Scientist: What is the target, and where does the binder sit?

Colleague: It is an ABM domain-containing protein from Mycenaceae, possibly a single domain of it. The site is a mostly helical stretch with acidic residues toward one end and lysines toward the other. All structures and outcomes here are computed predictions about the interface, not measurements.

Scientist: The target sequence is MSPVRALGIYKCPPHLSREVFIKKCEAIMDAVLASPVGQRHLVKYELLVPNESASEHLDTLGMPSHQGTVVMVAEWASHEGMVEASTDATLVKNLKAAQDEFGIHLDGTTFAVDVIVKK

The starting design, a 69-residue minibinder, is SAELENQYRLLQIAAERLAAIIADAVELAARGEDIEENESLARDLRVRKARVEDSAERVRERIEEERRQ

Modelled complex:
């Protein structure tokens, strides 16, 4: 079985502050981590948030940044594990309910990746 | 390739599992249990299931392309 790395790229909705959006994303991720299928199959789960100070430095160097965007990084132990978790009836229902309660949409760009390490 | 065949199989399994969740939500709503919540879940999962089915079709087409070479 080979691990699967997936990324989700999500924008902060206009009705939430960045701080509140990040906290709600963390709560969603905590629910996945607490679930039986998440405990079984999830190897790594990270939330990449914009660093406001570093992003301003990028802007001054002519390298524009998107401060309203977060990236969720998940590593699943296998393709089968990712399918099991993403289609688990209990987890699917709980995540839908949480997203509805929070007023967020985690339906942005998602894709599986390979990591090519240069350094 | 063996990897494409496995991807196709997993996508079909995912679509089947989503269909089961959808069917359960529709039945619960029909029985009057959390009607709005279950109808909303079913609608969202139908969109996801359609995306899974589209992905499966693309993988199937790649498998056919490999066989023609």
């Amino acid at each position: 079985m080979s691990p699967v790395r997936a990324l989700g790229i999500y924008k902060c909705p206009p009705h939430l502050s960045r701080e509140v959006f990040i906290k709600k994303c963390e709560a969603i991720m905590d629910a996945v981590l607490a679930s039986p299928v998440g405990q079984r199959h999830l190897v790594k789960y990270e939330l990449l948030v914009p660093n406001e100070s570093a992003s301003e430095h990028l802007d001054t160097l002519g390298m524009p940044s998107h401060q309203g965007t977060v990236v969720m990084v998940a590593e699943w132990a296998s393709h089968e594990g990712m399918v099991e978790a993403s289609t688990d009836a209990t987890l699917v229902k709980n995540l839908k309910a949480a997203q509805d309660e929070f007023g967020i949409h985690l339906d942005g760009t998602t894709f599986a990746v390979d990591v090519i390490v240069k350094k | 390739s063996a990897e494409l065949e496995n991807q196709y199989r997993l996508l079909q399994i995912a679509a089947e599992r989503l269909a089961a969740i959808i069917a359960d939500a529709v039945e619960l709503a029909a029985r009057g249990e959390d009607i709005e919540e279950n109808e909303s879940l079913a609608r969202d999962l139908r969109v996801r299931k359609a995306r899974v089915e589209d992905s499966a079709e693309r993988v199937r087409e790649r498998i056919e392309e490999e066989r023609r070479q």

Take R17L in the binder's first helix. R17 hydrogen-bonds to the backbone of target E84, and both bonds to and rests against T87. Would you expect the change to loosen the hold?

Colleague: Yes, the predicted hold loosens greatly. No reliable pose emerges, perhaps because leucine's side chain cannot make those hydrogen bonds.

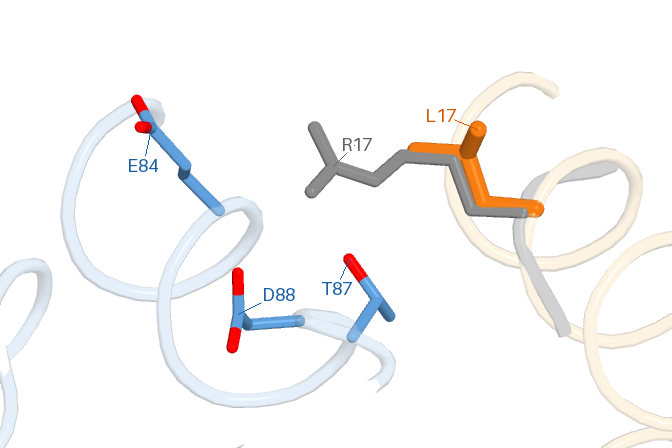
R17L overlaid on the earlier pose, with the old side chain gray, the new one orange, and target E84, T87 and D88 blue. Here and below, any dashes link polar atoms that lie close in one sampled model; the discussion ignores those that don't recur across predictions.

Scientist: Binder E27 has no steady target contact. Is the E27R variant a weaker or stronger partner?

Colleague: Apparently neither, by prediction. Arginine finds no lasting partner either, which probably explains why reversing the charge matters so little. The start remains the running best.

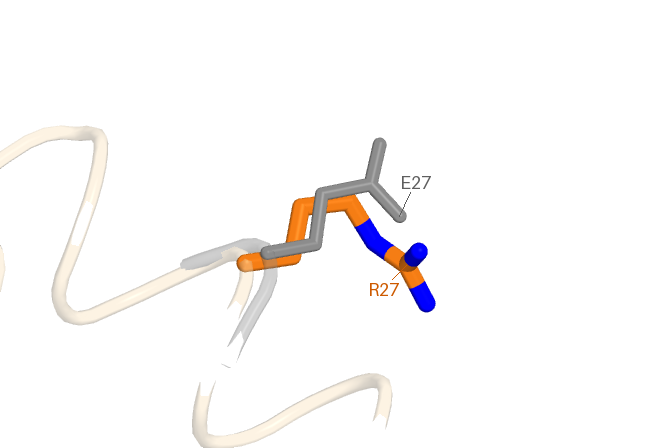
E27R, with no target residue close enough to draw.

Scientist: E3S/R17M replaces binder E3, which has no stable contact, and the arginine that bonds to target E84 and T87. Would it outcompete the running best?

Colleague: No, it is predicted to lose badly, with no dependable pose. The missing arginine is the likely cause, though the changes are not separated.

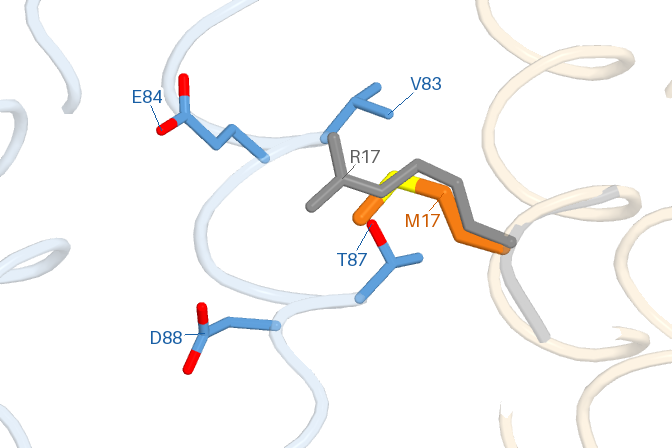
R17M overlaid on the earlier pose, with target V83, E84, T87 and D88.

Scientist: L11A/I35V changes a residue in each binder helix, neither in steady contact with the target. Should the hold loosen?

Colleague: No, it is predicted to tighten, and this becomes the running best. Neither new residue engages the target, and binder D44 stops packing against target K96 while keeping their salt bridge. The contacts do not explain the gain, and neither change can take sole credit.

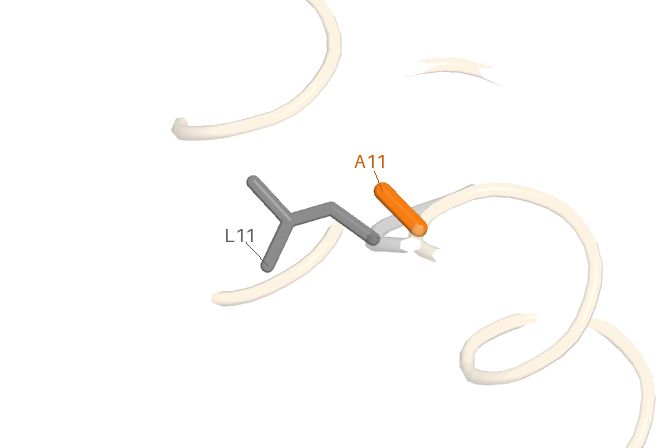
L11A, with no target residue near enough to show.

Scientist: Binder L18 lies against target T87. Does L18Y make a weaker or stronger partner?

Colleague: Neither, the predictions suggest, so leucine stays. Tyrosine keeps the T87 contact and hydrogen-bonds to the backbone of target S86, but binder R48 loses its bond to that backbone. The trade may simply cancel out.

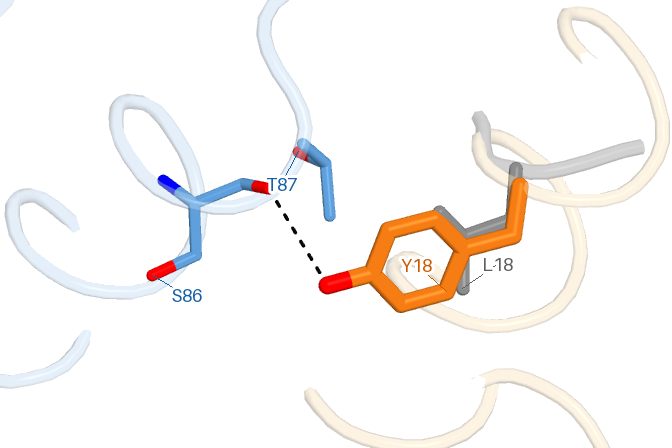
L18Y with target S86 and T87.

Scientist: Binder A14 only grazes target V83 and T87, while L41 sits against target K93 and K96. Would A14V/L41K beat the running best?

Colleague: No, it is expected to lose heavily, and its placement is uncertain. Valine may crowd a tight spot, or the new lysine may repel the target's lysines.

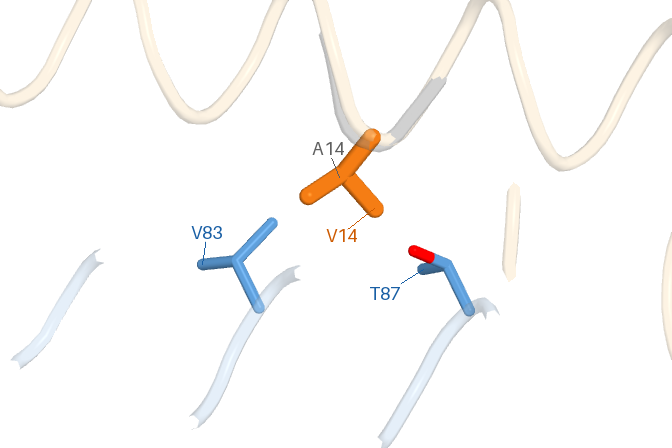
A14V overlaid on the earlier pose, with target V83 and T87.

Scientist: E37, in the binder's second helix, makes no lasting contact. Would you expect E37F to loosen the hold?

Colleague: No, the modelled hold tightens, and E37F joins the running best. Phenylalanine lies against target K93, K96 and A97. Lysine has a long hydrocarbon stem beneath its charge, so these residues plausibly offer the ring a nonpolar surface.

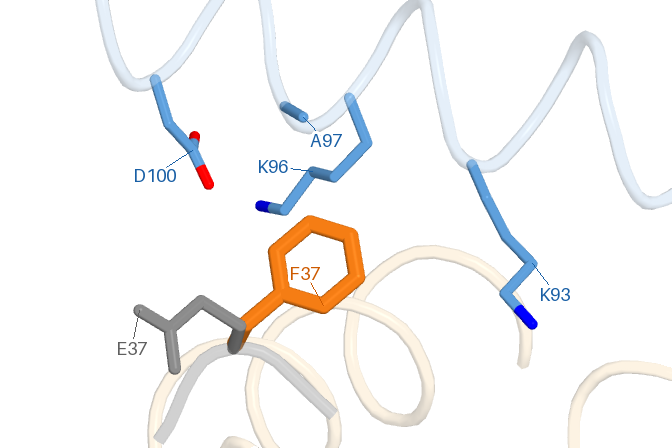
E37F with target K93, K96, A97 and D100.

Scientist: Binder A20 has no steady contact, and D44 forms a salt bridge with target K96. Is A20P/D44Y weaker or stronger?

Colleague: Weaker, it appears from the prediction. Tyrosine touches K96 without the charge pairing, proline makes no stable contact, and binder I21 loses touch with target V92. The lost bridge or proline's distortion of the first helix could be responsible.

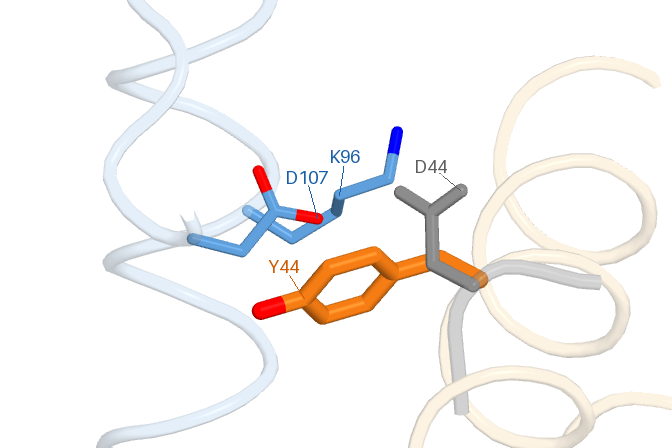
D44Y with target K96 and D107.

Scientist: In the running best, R17 rests on target E84 and T87, bonding to both backbones and the T87 side chain. Would R17I compete better?

Colleague: No, it is predicted to fall far behind, without a credible pose. Nonpolar bulk seems a poor substitute for arginine's reach and hydrogen bonds.

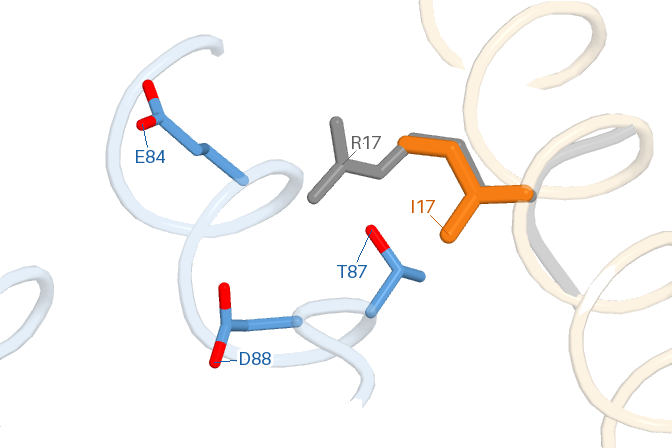
R17I overlaid on the earlier pose, with target E84, T87 and D88.

Scientist: Binder F37 covers target K93, K96 and A97, and R48 bonds to the target's S86 backbone. Does F37E/R48M loosen the hold?

Colleague: Yes, sharply in the prediction, and no trustworthy pose remains. An earlier running best docks with E37 and differs from this variant only at position 48, so R48M appears harmful beyond the loss of the ring.

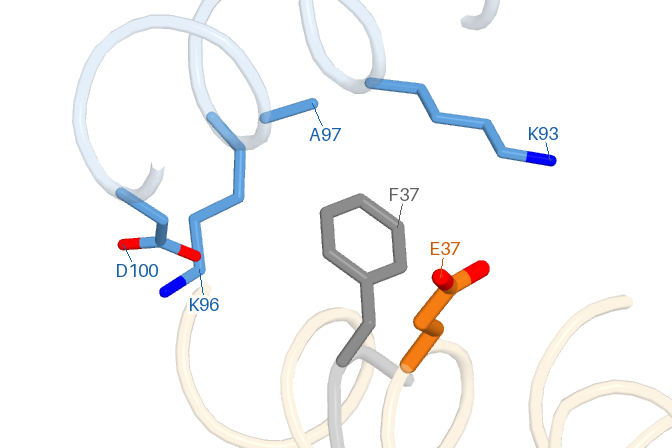
F37E with target K93, K96, A97 and D100.

Scientist: Binder D24 and D44 form salt bridges with target K93 and K96, respectively. Is D24S/D44E a weaker or stronger partner?

Colleague: Apparently neither, as modelled, so it is not kept. Serine gives up the K93 bridge, while glutamate keeps the K96 bridge and adds packing there. Either the K93 bridge matters little or the longer acid compensates.

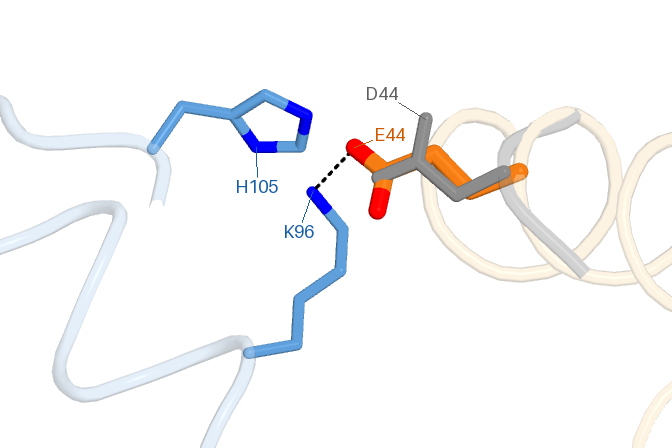
D44E with target K96 and H105.

Scientist: R17E reverses the charge of the arginine bonded to target E84 and T87. Would it outcompete the running best?

Colleague: No, it would plausibly lose, going by the prediction. Glutamate still leans on T87, but the hydrogen bonds are gone, probably because it cannot donate them as arginine does.

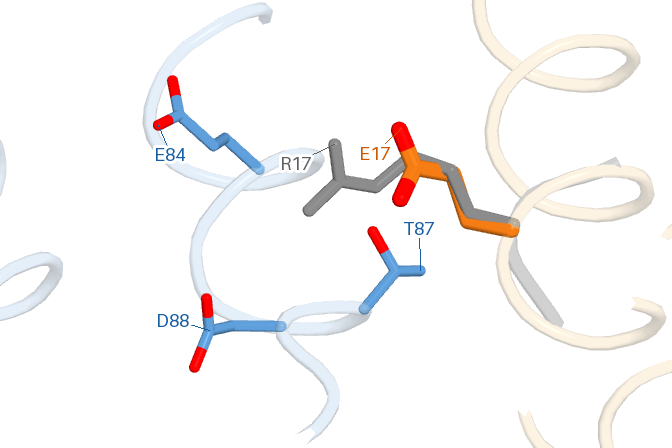
R17E with target E84, T87 and D88.

Scientist: L10, in the binder's first helix, nestles against target H79 and E80. Would you expect L10K to loosen the hold?

Colleague: Yes, the computed hold is far looser. Lysine keeps both contacts and even adds a salt bridge to E80, but binder R17 loses its bond to the target's E84 backbone. The new pairing may shift the helix unfavorably.

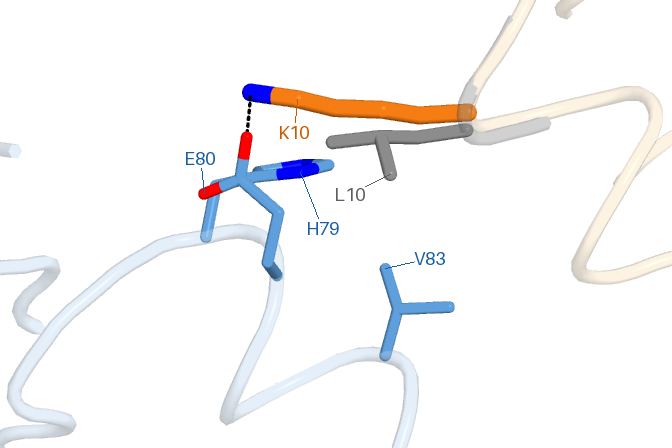
L10K with target H79, E80 and V83.

Scientist: L10T puts threonine in place of that leucine against target H79 and E80. Weaker or stronger?

Colleague: Weaker, by prediction. Threonine touches target V83 instead, and binder R17 again loses its E84 backbone bond. The shorter side chain seems unable to fill leucine's place.

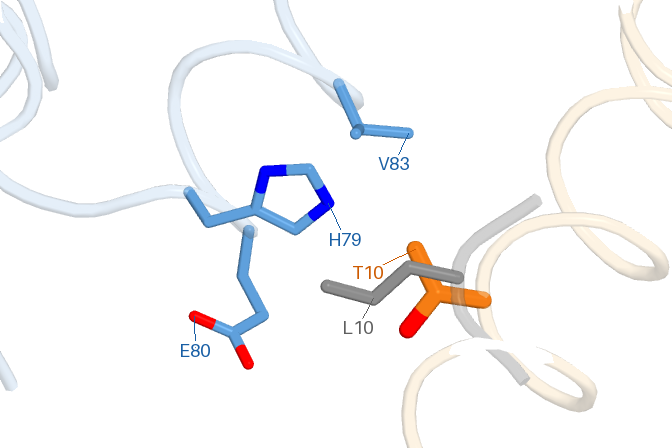
L10T with target H79, E80 and V83.

Scientist: Binder A14 brushes target V83 and T87, and R48 bonds to the target's S86 backbone. Would A14F/R48L win against the running best?

Colleague: No, it is expected to lose by a wide margin, with no convincing pose. The ring may not fit, and leucine cannot replace arginine's hydrogen bond, but their shares are unclear.

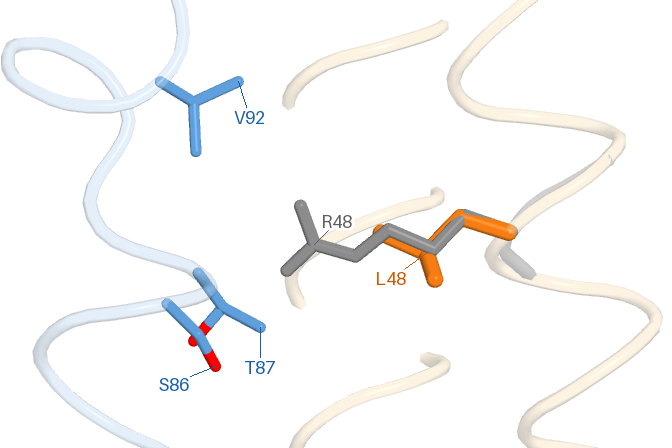
R48L overlaid on the earlier pose, with target S86, T87 and V92.

Scientist: I21W/R48S replaces the isoleucine against target A89 and V92, along with the arginine bonded to S86. Does the hold loosen?

Colleague: Yes, the predicted loss is large, and the binder cannot be placed reliably. Tryptophan may be too big for that small nonpolar patch, or serine too short to reach S86.

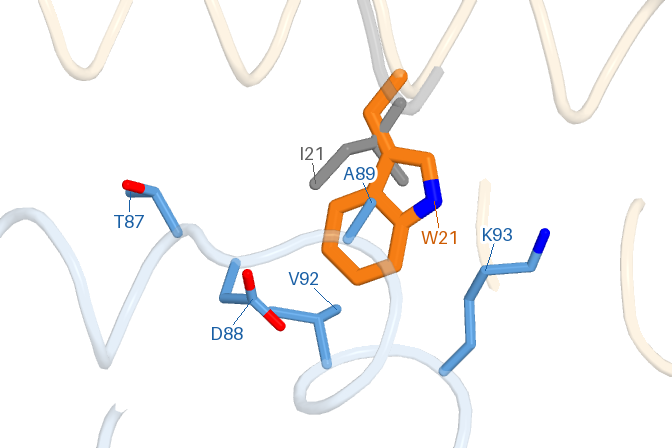
I21W overlaid on the earlier pose, with target T87, D88, A89, V92 and K93.

Scientist: Binder N6 hydrogen-bonds to target E80. Is the N6Y variant a weaker or stronger partner?

Colleague: Neither, as computed, so asparagine stays. Tyrosine also bonds to E80 and lies against it, but the extra packing seems to add little.

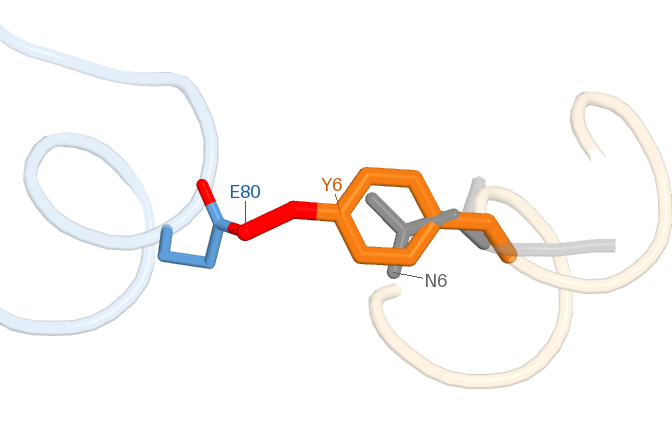
N6Y with target E80.

Scientist: Binder L10 meets target H79 and E80, and F37 meets target K93, K96 and A97. Would L10K/F37I outcompete the running best?

Colleague: No, it is predicted to trail far behind, with no settled pose. L10K alone is already very costly in the predictions, so this says little about isoleucine at 37.

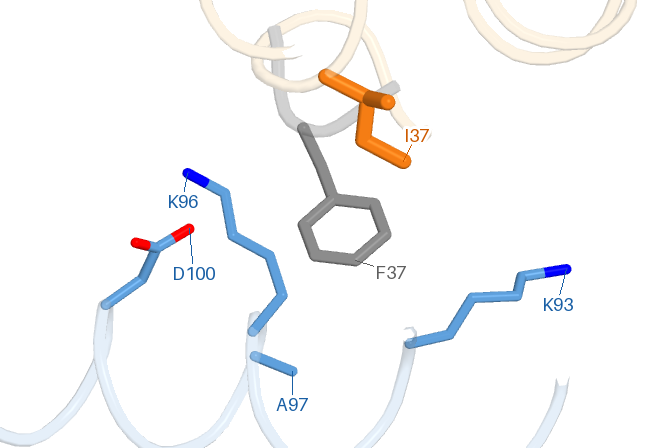
F37I overlaid on the earlier pose, with target K93, K96, A97 and D100.

Scientist: L10A trims the leucine that rests on target H79 and E80. Would you expect a looser hold?

Colleague: Yes, the modelled hold loosens. Alanine only skims target H79 and V83, probably leaving too little surface for good packing.

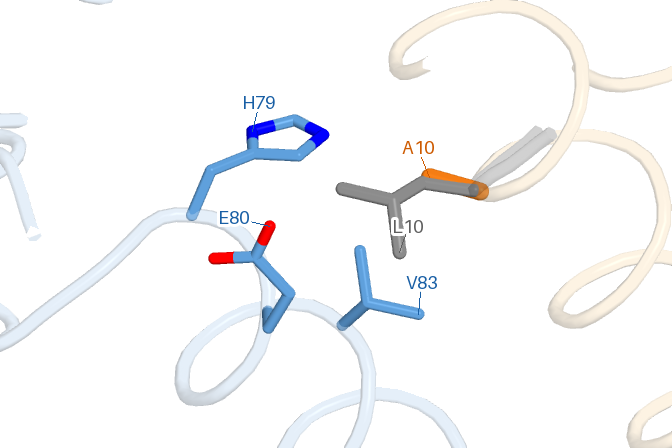
L10A with target H79, E80 and V83.

Scientist: Which design comes out best overall?

Colleague: The one carrying L11A/I35V/E37F. It is predicted to be a far better partner than the start, and its interface is modelled with confidence. Its sequence is SAELENQYRLAQIAAERLAAIIADAVELAARGEDVEFNESLARDLRVRKARVEDSAERVRERIEEERRQ

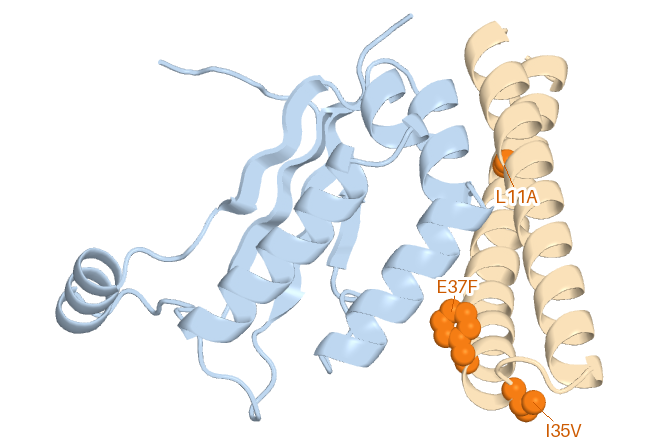
The whole final complex, with the target pale blue, the binder pale orange, and side chains that differ from the start as orange spheres.

Scientist: So what does this target want from a binder?

Colleague: On the binder's first helix, the predictions favor leucine at 10 against target H79 and E80, and arginine at 17 to hydrogen-bond with target E84 and T87. Every replacement tried at either position does worse. Binder L18 and I21 continue the packing over target T87, A89 and V92, while binder N6 and D24 pair with target E80 and K93. Tyrosine is tolerated at 6 or 18 without gain.

On the second helix, they favor phenylalanine over glutamate at 37, joining L41 against the target's K93 and K96. Binder S40 and an acid at 44 give K96 polar partners, L45 covers target V92, and arginine at 48 reaches the target's S86 backbone.

They disfavor nonpolar or acidic residues at 17, and small residues or lysine at 10, even when a salt bridge results. Replacing R48 looks risky. So do extra bulk at 14 or 21, proline at 20, lysine at 41 and tyrosine at 44, though that evidence comes only from combined changes.